# Tuning a minibinder against 6-phosphogluconolactonase

The target is 6-phosphogluconolactonase from Actinomycetota.

Target sequence: MRLIVHDTPEDTSRAVAERIAGLAREADDRFTLGLSGGTTPAPAYRILAGTDLDWDRIDLWVSDERWVPWDHERSNGRMAMDVLAGPVGARLLRPPYGDGTDPDRSAAGYEEMLRQVLDDRRPDVIHLGMGDDGHTASLFPGTQALEEWHRWVVANWVPEQSEFRITSTYPLIWSARVVIVQAHGAGKAAALRDSFAGLTPAGKLGGGDAAVEWHVDRAAASLLD

Starting binder: MSKIEKLKKEMTEKDWAIFEKYAKEMREVYKRFIPDISEEELEKDIENYLELFYKARQELRKQ

This is the structural model for those sequences.
Amino acid sequence: MRLIVHDTPEDTSRAVAERIAGLAREADDRFTLGLSGGTTPAPAYRILAGTDLDWDRIDLWVSDERWVPWDHERSNGRMAMDVLAGPVGARLLRPPYGDGTDPDRSAAGYEEMLRQVLDDRRPDVIHLGMGDDGHTASLFPGTQALEEWHRWVVANWVPEQSEFRITSTYPLIWSARVVIVQAHGAGKAAALRDSFAGLTPAGKLGGGDAAVEWHVDRAAASLLD
Amino acid sequence: MSKIEKLKKEMTEKDWAIFEKYAKEMREVYKRFIPDISEEELEKDIENYLELFYKARQELRKQ
Repeated sequence: MRLIVHDTPEDTSRAVAERIAGLAREADDRFTLGLSGGTTPAPAYRILAGTDLDWDRIDLWVSDERWVPWDHERSNGRMAMDVLAGPVGARLLRPPYGDGTDPDRSAAGYEEMLRQVLDDRRPDVIHLGMGDDGHTASLFPGTQALEEWHRWVVANWVPEQSEFRITSTYPLIWSARVVIVQAHGAGKAAALRDSFAGLTPAGKLGGGDAAVEWHVDRAAASLLD
Repeated sequence: MSKIEKLKKEMTEKDWAIFEKYAKEMREVYKRFIPDISEEELEKDIENYLELFYKARQELRKQ
């Protein structure tokens, strides 16, 4: 895994946006971009929304999602729609949700959506964050999704939050061309150190064929030499 | 008039085409993986997506 340290969170977000845009411009035909939720990635997505990319050739999706209604403020897809997909007019693939489905069927349907869009191609870019516990996507320490070796997308019960997540798995993430992990702040420093020691779920992102790039600010890198 | 029909009148042809492509794909996935979903439940899910997309496009136009 490659580590790239930037001076500030703002510099990191700009670098991530520029890296994604550069990769999208180099794509021969279609380009797929897996999006993360929370406050960390949103600035990069706002910068991307200001670029002149050919959004008709870009398919957006979410690398993980909370099991909540599509308009809920905690939905990663809601944030992605608000700051990127809507503003640029790009397609955003979201896990099915509603009265007639459940987390397991939603995960299976979402995997089918992704497989159809990719048409046997690798995901181009998956953008991920990292929690203070070293989780990435919704691959939390001690949870069942960490043991998935075949399916791309699963429902994962997260006991600490008493909710299901729909999450990318290692088989999916490892198959990408590029994985960009973004983390900011001193609160991430211990998890970053532990991840580069192979001790966290995020530390295992380098276990496949993906080129894994970590983009972090100086505060997040403060416990690395 | 349905909520979908009302929103169609407020959208550009390009934005409507983006929604239609998503709606077609979503219906196919539901038919395969959630075959016992009612038409009412399916249409409710499709309407929720359209509303979110429409609101995001309107915020852009206000800027």

All structures and binding outcomes here are computer predictions, not measurements.

## 1. Position 25

What happens when E25S shortens an acidic side chain on the binder's second helix? The swap is computed to be favorable, and it is kept. Glu25 forms a salt bridge with the target's Arg91, whereas serine holds no steady contact. The binder's Tyr22 newly packs against target Met113, but the contacts do not clearly explain the gain.

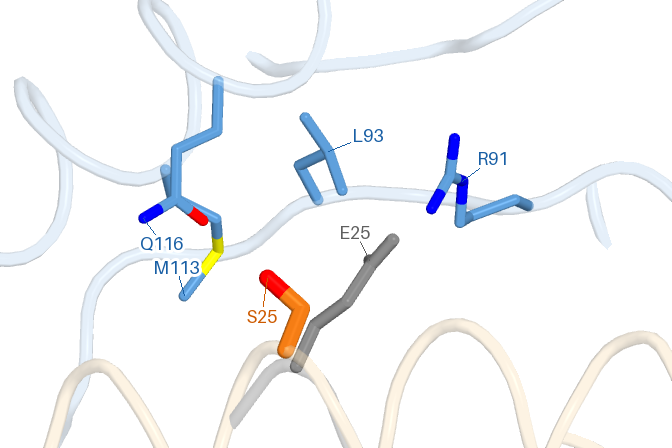
E25S near target Arg91 and Met113, with the old side chain gray, the new one orange and target residues blue. Here and below, any dashes link polar atoms that lie close in one sampled model; the discussion ignores those that don't recur across predictions.

## 2. Position 37

How does I37L fare in the binder's loop? It is expected to reduce affinity and is dropped. Ile37 has no steady contact, and leucine only grazes target Gly100. Meanwhile the binder's Ile34 loses its packing against target Arg105, so moving the side chain's branch point may unsettle the loop.

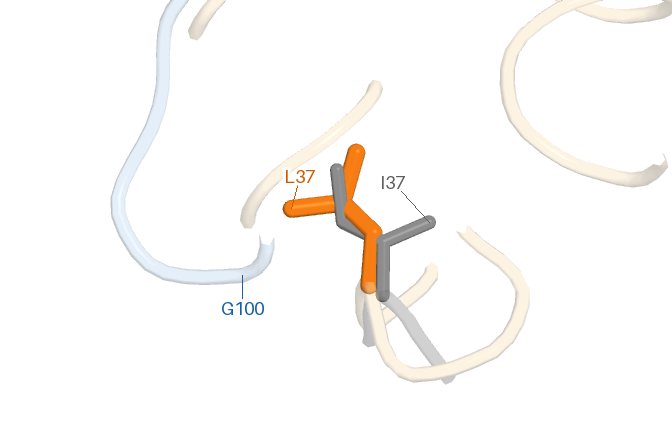
I37L beside target Gly100.

## 3. Positions 29 and 32

What about V29F+R32K? The pair is computed to be strongly unfavorable and is discarded. Before the swaps, Val29 packs against target Gly109 and Met113, and Arg32 pairs with target Glu112. Afterward the binder has no reliable placement. A rigid ring might crowd that target helix, but this step cannot separate the swaps.

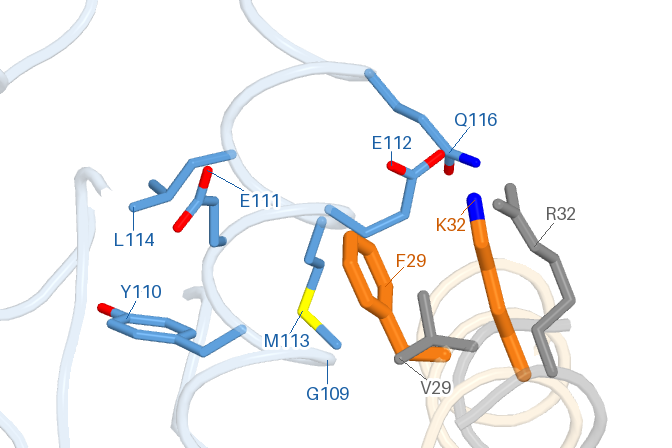
V29F+R32K laid onto the earlier pose, near target Gly109, Glu112 and Met113.

## 4. Positions 22 and 46

Does Y22H+I46V help? Together they are expected to enhance affinity, and both carry forward. Histidine keeps tyrosine's packing against target Arg91 and Leu93, but gives up Met113 and a hydrogen bond to the Arg94 backbone. Position 46, on the binder's third helix, has no steady target contact either way. The smaller side chains may settle more easily, though the contacts show no clear cause.

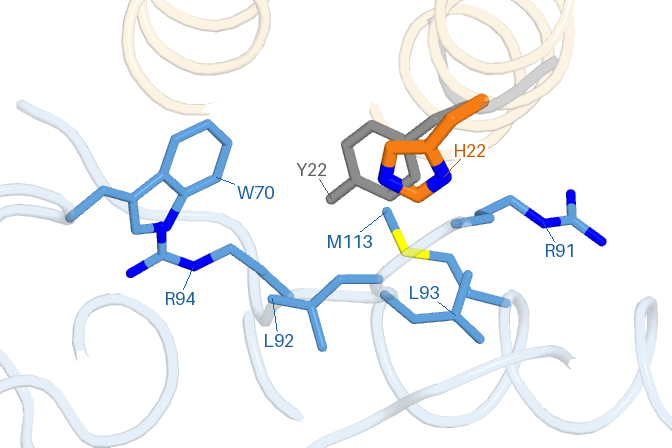
Y22H with target Arg91, Leu93, Arg94 and Met113.

## 5. Position 32

What does R32K do alone? It is computed to be about neutral, so the best design so far retains arginine. Either positive side chain forms the salt bridge with target Glu112. This points to phenylalanine as the likely trouble in step 3.

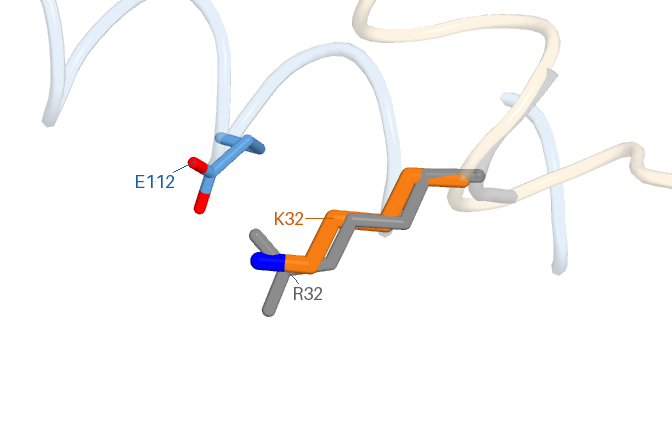
R32K beside target Glu112.

## 6. Positions 32 and 34

And R32K+I34A? A large drop in affinity is expected, and neither swap is kept. The salt bridge with target Glu112 survives. However, Ile34 packs against target Pro96, Thr101 and Arg105, while alanine only brushes Gly100 and Arg105. Since R32K alone changes little, the lost hydrophobic bulk probably accounts for the drop.

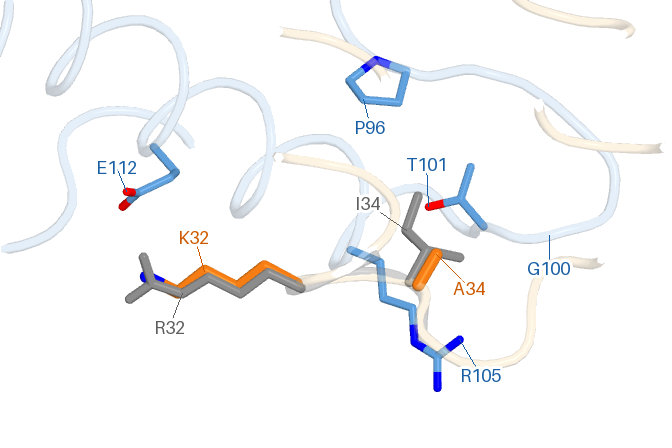
R32K+I34A with target Pro96, Thr101, Arg105 and Glu112.

## 7. Positions 41 and 59

What follows from E41A+E59K on the third helix? The combination is computed to be favorable and becomes the best design so far. Glu41 hardly reaches target Asp99 and Gly100, whereas alanine packs against Asp99. Neither residue at 59 makes a steady contact here. Removing negative charge near an acidic surface may help, but neither swap can take sole credit.

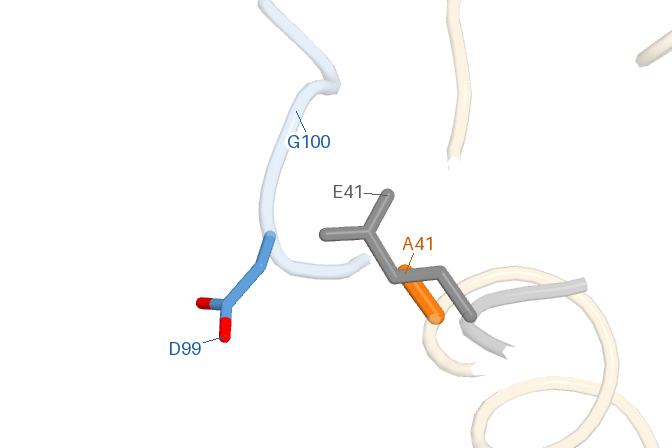
E41A beside target Asp99 and Gly100.

## 8. Positions 30 and 49

How do the two tyrosine sites respond to Y30L+Y49W? Affinity is expected to fall sharply, so both tyrosines stay. Leu30 still touches target Pro96 but loses Thr101 and the hydrogen bond to the Tyr97 backbone. Trp49 preserves packing against target Trp70 and Met81 and a bond to the Leu92 backbone. The visible losses are at 30, although tryptophan's bulk could also contribute.

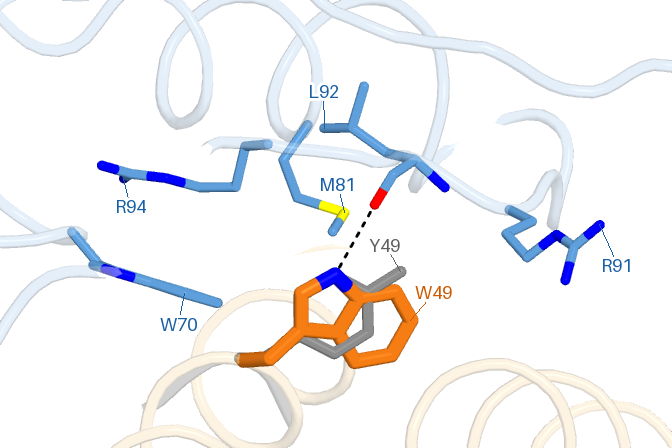
Y49W with target Trp70, Met81 and Leu92.

## 9. Position 48

Does adding a charge with N48D matter? The swap is computed to be favorable and is adopted. Asparagine and aspartate both just skim target Trp70, so the local contacts offer no explanation. The binder's Met26 gains packing against target Pro96 and Met113, which suggests an indirect effect.

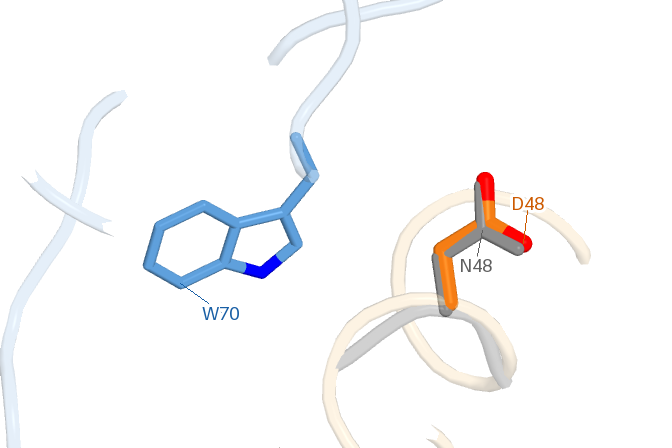
N48D beside target Trp70.

## 10. Positions 32 and 37

What does R32K+I37L do in this design? It is expected to reduce affinity and is set aside. Lysine keeps the salt bridge with target Glu112, and leucine adds Thr101 to isoleucine's contact with Gly100. Farther away, binder Lys14 loses its salt bridge with target Asp56, and binder Ile18 leaves target Arg91. Steps 2 and 5 make leucine the likelier cause, despite its added contact.

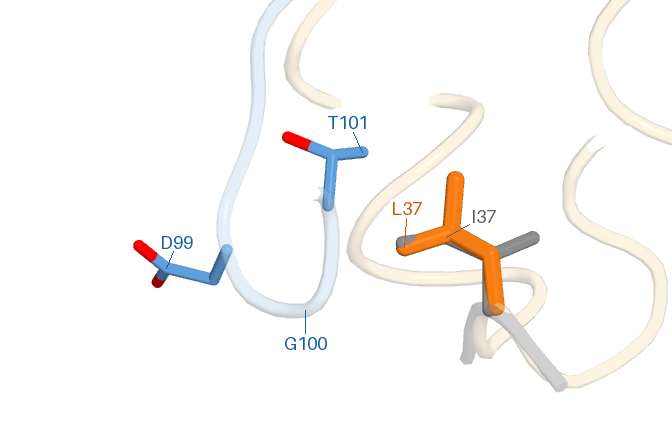
I37L with target Gly100 and Thr101.

## 11. Positions 28 and 33

Where does E28R+F33L lead? The result is computed to be highly unfavorable, leaving the best design so far unchanged. Glu28 lightly touches target Gln116, while arginine finds no steady partner. Phe33 lies across target Ala108, Gly109 and Glu112, and leucine loses Ala108. A flat ring plausibly covers this helix better, though the swaps are not tested separately.

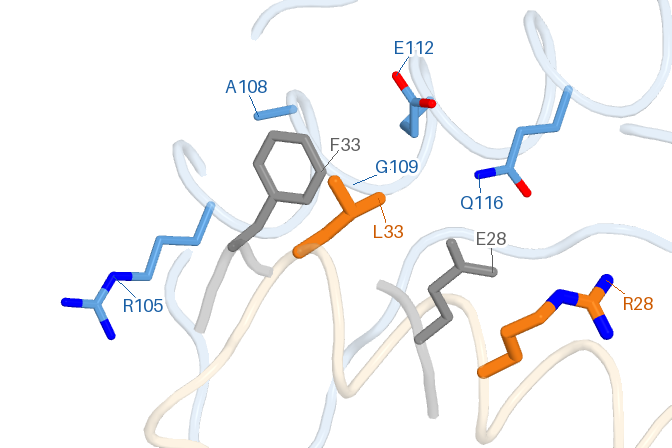
E28R+F33L with target Ala108, Gly109, Glu112 and Gln116.

## 12. Positions 30 and 41

What comes of Y30D+A41R? The pair is expected to reduce affinity greatly and is not kept. Arg41 trades alanine's packing against target Asp99 for contact with Gly98 and hydrogen bonds to the Tyr97 and Asp99 backbones. Asp30, however, loses tyrosine's contacts with target Pro96 and Thr101. As in step 8, the ring appears important, but again a second swap clouds the inference.

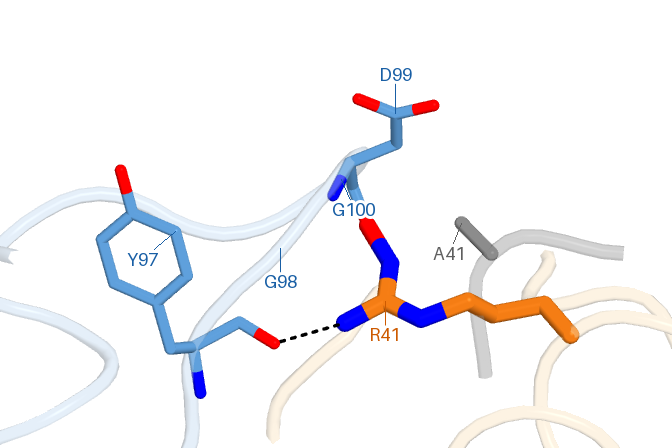
A41R with target Tyr97, Gly98 and Asp99.

## 13. Position 45

How much difference does one methylene make in D45E? It is computed to be very unfavorable, so aspartate remains. Glutamate keeps the hydrogen bond to the target's Tyr97 backbone and adds packing against Trp70 and Tyr97. Yet binder Met26 loses target Pro96 and Met113, and binder Tyr30 loses target Thr101. The longer side chain may push neighboring surfaces out of register.

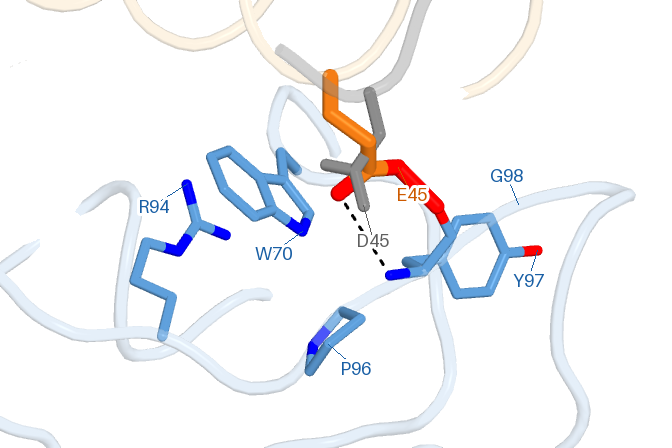
D45E with target Trp70, Pro96 and Tyr97.

## 14. Positions 41 and 57

What is the effect of A41M+R57P? A steep loss of affinity is expected, and both swaps are dropped. Methionine adds target Gly98 to alanine's contact with Asp99. Arg57 hydrogen-bonds to the backbones of target Gly86 and Pro87, whereas proline merely grazes Gly86. Proline cannot donate those bonds and tends to distort helices, making it the likelier, though unproven, cause.

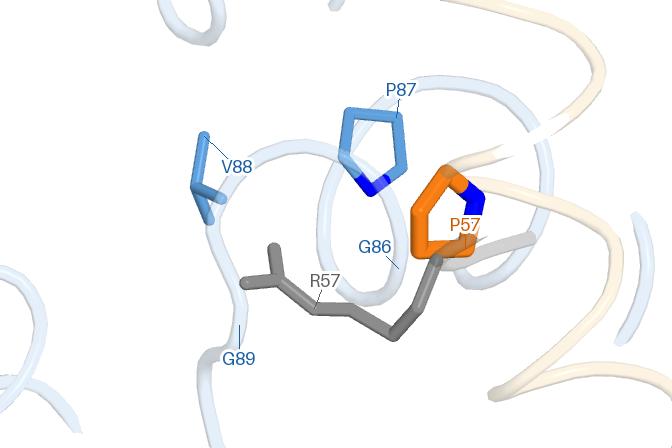
R57P with target Gly86, Pro87 and Gly89.

## 15. Position 29

How does V29L compare? It is expected to enhance affinity and is kept. Valine packs against target Gly109 and Met113, while leucine reaches Met113 and Gln116. The whole binder shifts, with its His22 gaining hydrogen bonds to the target's Gly89 and Arg91 backbones as its Lys14 leaves target Asp56. Leucine's flexibility may allow a fit that the phenylalanine of step 3 does not.

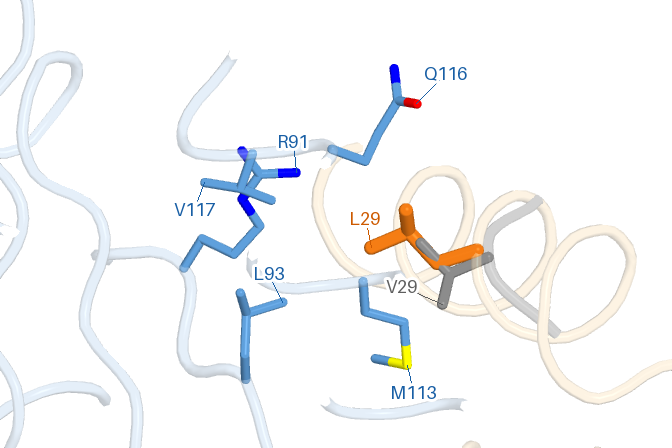
V29L near target Met113 and Gln116, with the old binder laid onto the new pose.

## What the target wants

The overall best design carries Y22H+E25S+V29L+E41A+I46V+N48D+E59K. It is computed to be far more favorable than the start, with a confidently predicted interface.

Final binder: MSKIEKLKKEMTEKDWAIFEKHAKSMRELYKRFIPDISEEALEKDVEDYLELFYKARQKLRKQ

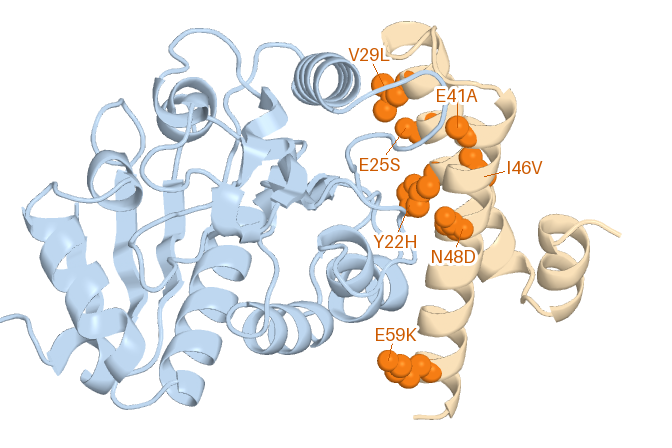
The final complex, with the target pale blue, the binder pale orange and side chains that differ from the start as orange spheres.

The predictions favor a hydrophobic group of binder residues over the target's Pro96 and its helix from Gly109 to Gln116: leucine at 29, aromatic rings at 30 and 33, and isoleucine at 34. The evidence for the rings comes from paired swaps. On the third helix, binder Tyr49, Leu52 and Phe53 cover the patch around target Trp70 and Met81, although the last two are never varied.

Around this packing, the predictions favor a short acid at binder position 45 and arginine at 57, both bonding to target backbone, along with isoleucine at 37 and aspartate at 48. Arginine and lysine serve about equally at 32. The retained His22 and Ser25 end up bonding to target Arg91, Ala41 rests against target Asp99, and Lys59 pairs with target Asp82.

The predictions argue against shrinking binder position 34, lengthening 45 or placing leucine at 37, and probably against a ring at 29 or proline at 57. An added contact is not enough when it disturbs the fit elsewhere.